# Nanobody substitutions at a helical face of an antibiotic biosynthesis monooxygenase

The nanobody covered a mostly helical surface of an antibiotic biosynthesis monooxygenase from Acidimicrobiia. Methionines, alanines, a proline and a glycine made this patch largely nonpolar, with an acidic residue toward each end.

Target sequence: MAESIIVTGVIDIDPDQREAAIAATHTVMEATRAEDGCELYVFSADTADQGRFYVSEQWRDQAAMDAHMASPHLAAFMGAMGEFGVKSASLTKWTGATAEKLM

Starting nanobody: QVQLVETGGGLVQAGGSLRLSCAASGNLSGILWVGWFRQAPGKQRELVAAIMSDGSTYYADSVKGRFTISRDNTKGSVYLQMNSLKPEDTAVYYCAAFKRLPDGGYAPYWGRGTQVTVSS

Modelled complex:
């Protein structure tokens, strides 16, 4: 019944732009977390690799994710990412999983 | 797979107007939004205006009331009418489109940009 959509990802950027990237992620995280159907949205900076970020997302359903992908705040973030010297980005969508709380 | 070509940039005096056009070609199915970004020297690229597939619009606070985005559904062209231009509007303006792909993924497409220069 509750089949959330999970997104996991790794983004590599110019390490010299780490602090600017962190600031931009705060803005998009705040706006995204307010969206209907957003269950989790977080960027994590790698503590040892100054240019590596991880993303974790969870969406109630495909409609919620599609609305996110059409949102102005994501469009704004995508524009800003061009300034961070993105070297690679690998995001994977996972569907069909069921959640079972372990704790 | 989508090509975007911007036209309409140029030099204009403060207080003047310009109209930018974005012509899209290729496979246009699945577009979620089309928008205009701008980048001034030494600044981050910022979203200026966007029109969503359902027709709703977004504007950055710095341009509200001065800029209008519109779409010609028959041609697939998107326009940015820029009125009451200020020197701080000087930038390269980029058209961008974001679409959902048949395989369930998403992809952005960017134009090459057009220069807008507003003289004081």

All structures and binding effects described here, however reasonable they look, were computed rather than measured. Numbering is sequential along each chain and follows no antibody scheme.

In the starting model, the nanobody's CDR1 lay against target M69 and A70, CDR2 against P72, and CDR3 against Q62, D66, M69 and M78. Framework residues covered the stretch from target P72 to E83. A script chose the substitutions, all in the nanobody, and each candidate was compared with the parent sequence, the best design up to that point.

## L32A/Y58W

L32A/Y58W was strongly disfavored by the calculation. In the parent sequence, L32 rested against target M69 and A70, and Y58 against target P72. The candidate had no reliable placement, so its contacts were unknown. One side chain shrank while the other grew, and the pair could not show which change mattered.

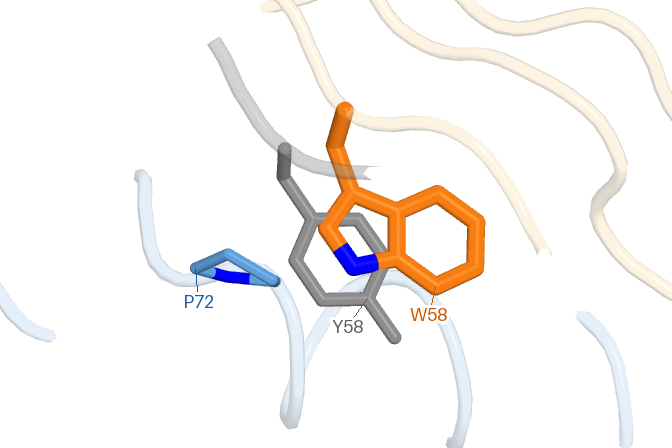
Y58W near target P72, with the old side chain in gray, the new one in orange and the target in blue. Each close-up shows one of several predicted models, with close polar atoms joined by dashes; the text goes by what most predictions agree on, which may be fewer bonds.

## L32W

L32W was predicted to destabilize the complex greatly. Leucine had touched target M69 and A70, whereas the tryptophan candidate yielded no trustworthy binding geometry. Both side chains are hydrophobic, so the likely problem was size, with too little room for an indole ring beside the helix.

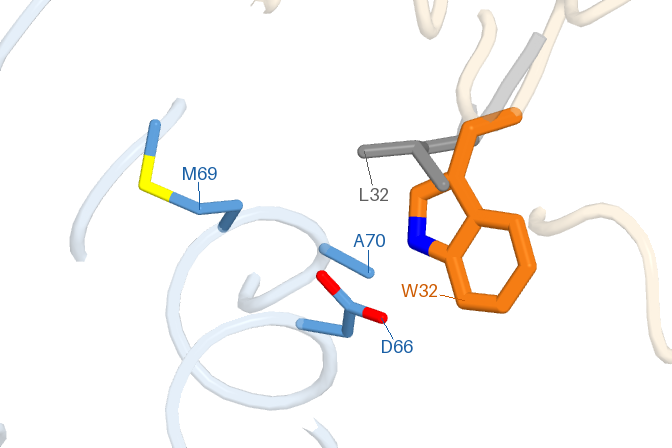
L32W laid onto the parent's pose, with target D66, M69 and A70.

## F98G/Y106V

The CDR3 pair F98G/Y106V was expected to hurt badly. F98 had contacted target M69 and M78, while Y106 lay on M69 and hydrogen-bonded to target Q62 and D66. No dependable pose emerged. Glycine offers no side chain to the methionines and valine has no hydroxyl, so either loss could have been costly.

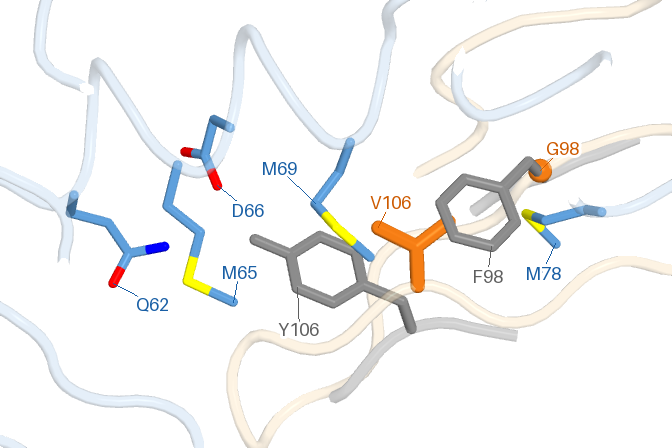
F98G/Y106V overlaid on the parent's pose, with target Q62, M65, D66, M69 and M78.

## L32I/F98W

The calculation disfavored L32I/F98W. Both original residues had touched target M69, with L32 also reaching A70 and F98 reaching M78. The new arrangement was too uncertain to read. Both positions stayed hydrophobic, which suggested a problem of shape, from isoleucine's branch near the backbone, tryptophan's larger ring, or both.

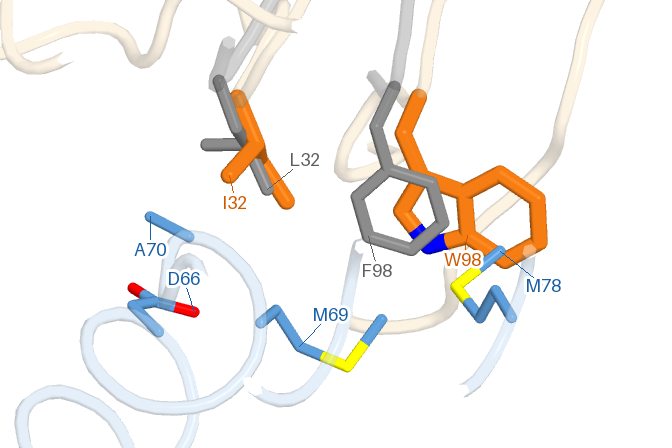
L32I/F98W beside target D66, M69, A70 and M78.

## Y58D/R100K

Y58D/R100K was predicted to destabilize the complex. Y58 had leaned on target P72, and R100 had formed a salt bridge with target D66 while lying near the like charge of target K93. The candidate could not be positioned with confidence. Lysine preserved the positive charge, whereas aspartate is a poor partner for a nonpolar proline ring, so Y58D was the more suspect change, though it was not isolated.

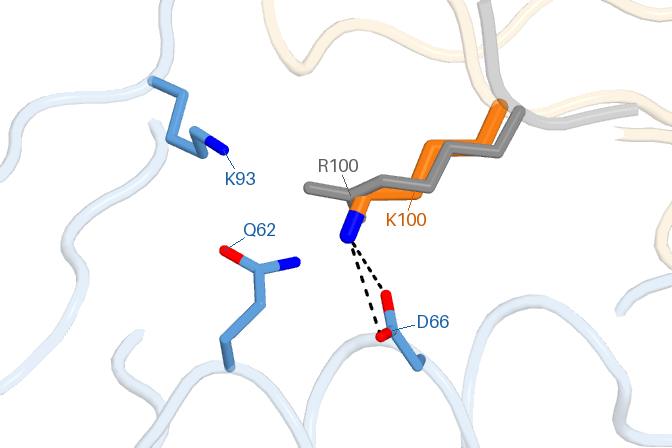
R100K with target Q62, D66 and K93.

## M52N/R100V

M52N/R100V was heavily disfavored in the calculation. The parent's M52 touched target P72, and its R100 paired with target D66. No credible pose showed what replaced these contacts. Valine cannot form a salt bridge, and asparagine is shorter and more polar than methionine, so both substitutions may have contributed.

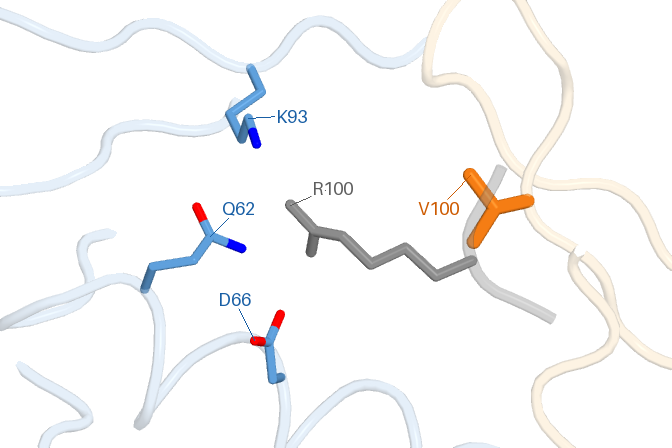
R100V with target Q62, D66 and K93.

## G30N/F98L

G30N/F98L was favored by the calculation. Nanobody position 30 made no persistent target contact as either glycine or asparagine. F98 had touched target M69 and M78, and L98 retained only M69 in this model, so the contacts did not explain the gain. Leucine may have fitted more easily, or asparagine may have influenced the shape of CDR1. Both substitutions entered the parent sequence.

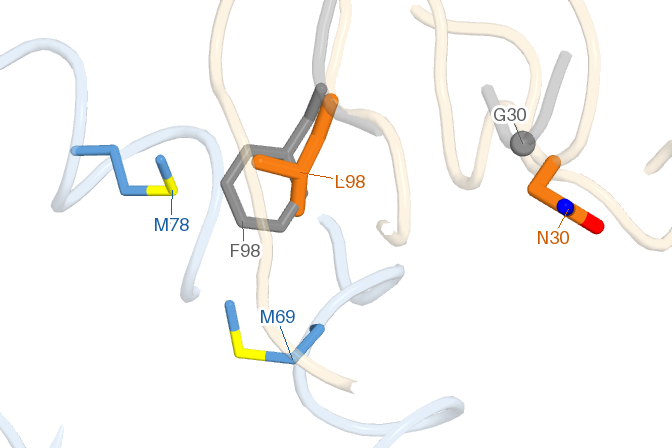
G30N/F98L, shown with target M69 and M78.

## L32W/G104W

L32W/G104W was expected to hurt severely. L32 had sat against target M69 and A70, and the backbone of G104 had hydrogen-bonded to target K93. The candidate's placement was unresolved. Tryptophan at position 32 had already been disfavored alone and might have sufficed here, leaving the effect of G104W unknown.

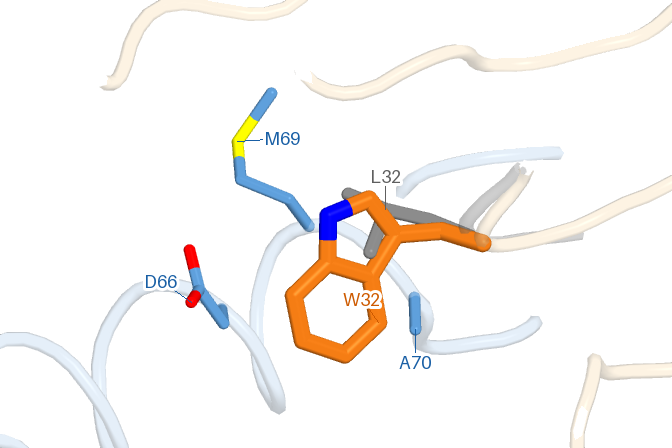
L32W superimposed on the parent's pose, near target D66, M69 and A70.

## L98Y

The calculation strongly disfavored L98Y. Leucine had contacted target M69, and no reliable pose was found with tyrosine. Since the starting design had accommodated phenylalanine, an aromatic ring alone seemed an incomplete explanation. Tyrosine's hydroxyl adds length and polarity, which probably suited the methionine surface poorly.

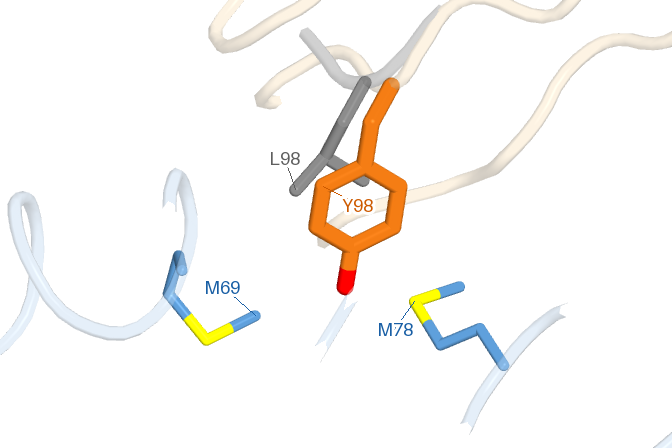
L98Y beside target M69 and M78.

## L32A

On its own, L32A was predicted to stabilize the complex. Alanine kept leucine's contact with target A70 but gave up M69. Nanobody W33 also lost its hydrogen bond to the M69 backbone and its contact with A70, and R100 no longer rested against target D66.

These losses did not account for the improvement, although a smaller side chain may have eased crowding against the helix. L32A was carried forward. The result also cast suspicion on Y58W in the first candidate, though that pair was made in a different parent sequence.

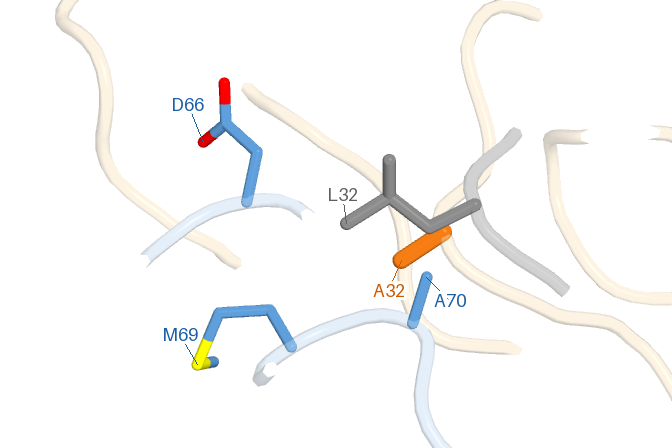
L32A beside target D66, M69 and A70.

## M52W/P108M

M52W/P108M was predicted to be highly destabilizing. In the parent sequence, M52 lay against target S71 and P72, and P108 against target M78. The candidate's contacts could not be assigned. A rigid indole may have fitted worse than flexible methionine, or removing the proline may have loosened CDR3.

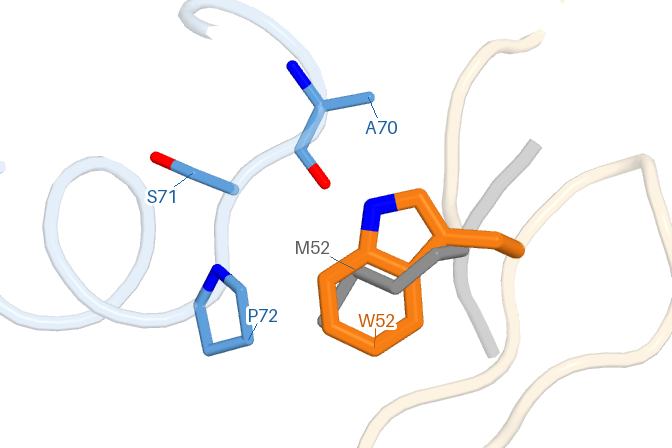
M52W laid onto the parent's pose, with target A70, S71 and P72.

## R100K/G105S

R100K/G105S was expected to help. By this stage R100 only grazed target D66 and A70, whereas K100 formed a salt bridge with D66. Nanobody position 105 had no lasting target contact before or after. The recovered charge pair was a plausible source of the gain, but an effect of serine on the loop could not be excluded. Both substitutions joined the parent sequence.

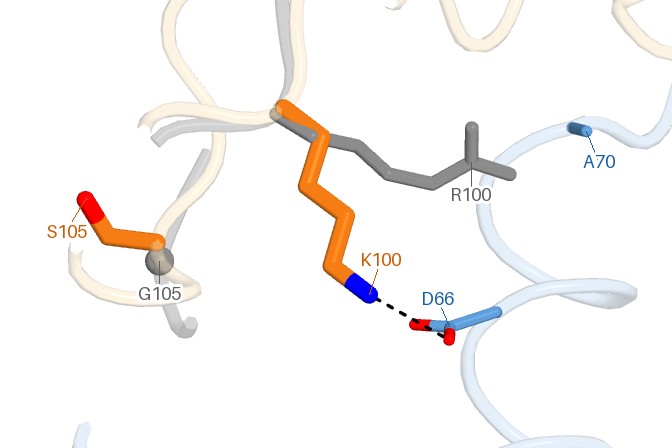
R100K/G105S, shown with target D66 and A70.

## L98I/G104Y

L98I/G104Y was sharply disfavored by the calculation. In the current parent's model, L98 reached both target M69 and M78, and G104 just brushed target K93. No convincing pose was obtained for the candidate. Isoleucine's different branching may have spoiled the fit to the methionines, or the loop may have needed a small, flexible residue at position 104.

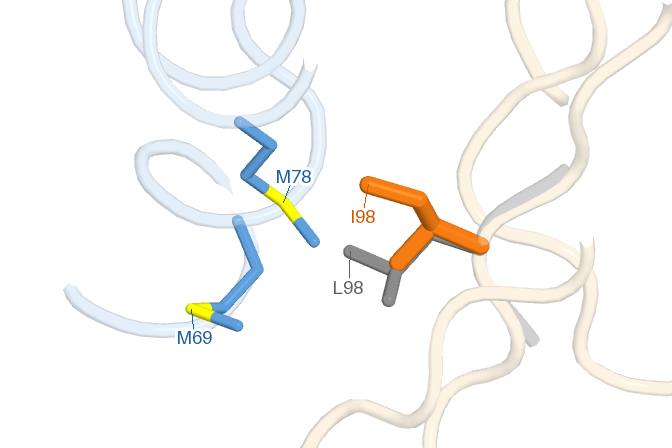
L98I overlaid on the parent's pose, with target M69 and M78.

## A32L/K100Y

A large destabilization was predicted for A32L/K100Y. Leucine regained target M69 alongside A70, but Y100 lost the salt bridge and only skimmed target Q62, D66 and K93. Elsewhere, nanobody W33 recovered its contact with A70, R45 exchanged a hydrogen bond to the backbone of target G79 for simple packing, and M52 lost target S71.

The added CDR1 contacts evidently did not compensate. Removing the charge pair and reversing the favored L32A substitution probably both contributed.

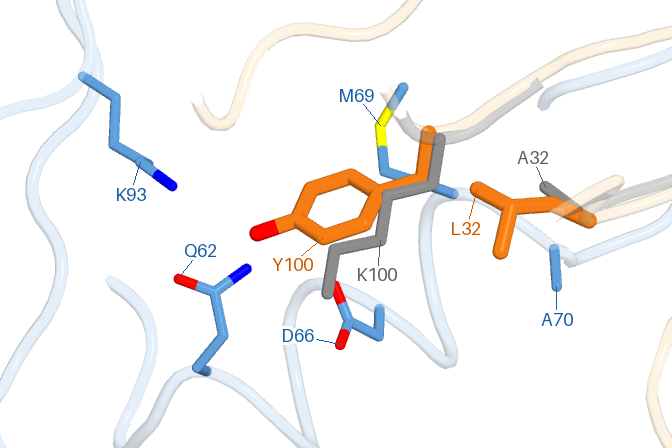
A32L/K100Y with target Q62, D66, M69, A70 and K93.

## A32R

A32R was expected to hurt considerably. Alanine's methyl group had sat against target A70, and the arginine candidate could not be placed reliably. Although acidic target D66 was nearby, a long, charged side chain apparently did not suit this spot, consistent with a preference for a small residue.

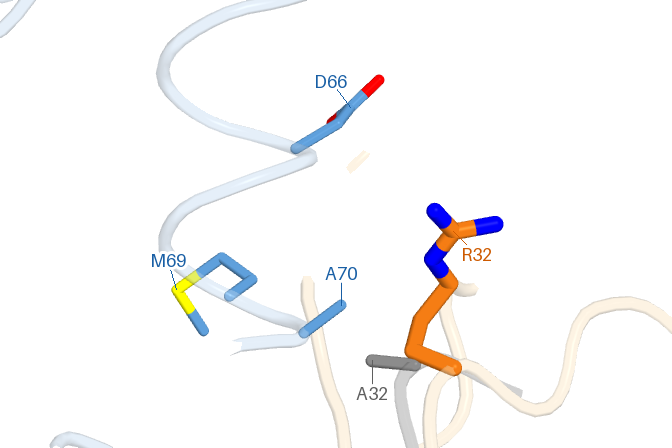
A32R beside target D66, M69 and A70.

## Y58I

The calculation disfavored Y58I by a wide margin. Isoleucine still touched target P72, as tyrosine had, and nanobody R45 gained a backbone hydrogen bond to target E83, so the contacts left the penalty unexplained. Tyrosine's flat ring may have had the size and shape to cover the proline better than a branched aliphatic group.

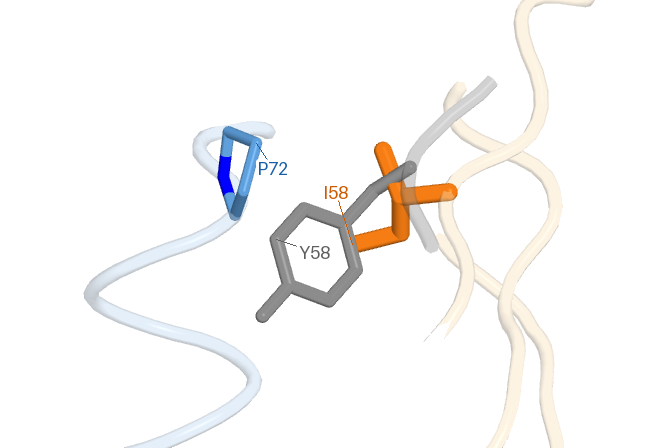
Y58I beside target P72.

## G30N/L32A/F98L/R100K/G105S

The best design overall was the R100K/G105S candidate, which also carried G30N, L32A and F98L. It was strongly favored over the starting nanobody by the calculation, and its interface was predicted with confidence.

Final nanobody: QVQLVETGGGLVQAGGSLRLSCAASGNLSNIAWVGWFRQAPGKQRELVAAIMSDGSTYYADSVKGRFTISRDNTKGSVYLQMNSLKPEDTAVYYCAALKKLPDGSYAPYWGRGTQVTVSS

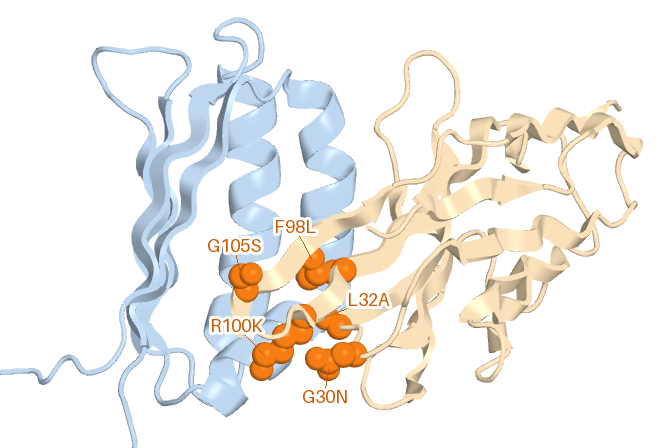
The whole final complex, with the target in pale blue, the nanobody in pale orange and the side chains of G30N/L32A/F98L/R100K/G105S as orange spheres.

## What the predictions favored at this surface

Around target M69, A70 and M78, the predictions favored nonpolar side chains of modest size: alanine at nanobody position 32 and leucine at 98, although leucine arrived together with G30N. At target D66 they favored a positive partner, K100, accompanied by a hydrogen bond from Y106. Target P72 was covered by nanobody L47, M52 and Y58, with tyrosine much preferred to isoleucine at 58.

Unchanged residues carried the rest of the modelled interface. Nanobody W33, F37 and W110 laid aromatic side chains over the small target residues A75 and G79, and P108 met target M78. Among the polar framework residues, Q39 hydrogen-bonded to target E83, Q44 touched A80 and E83, and R45 hydrogen-bonded to the G79 backbone.

The predictions argued against tryptophan or arginine at position 32 and tyrosine at 98. With less certainty, because the substitutions came in pairs, they also argued against removing the charge at 100, replacing Y106 or P108, and placing large aromatics at 52 or 104. Overall, they favored a close match of size and charge over a simple increase in contact.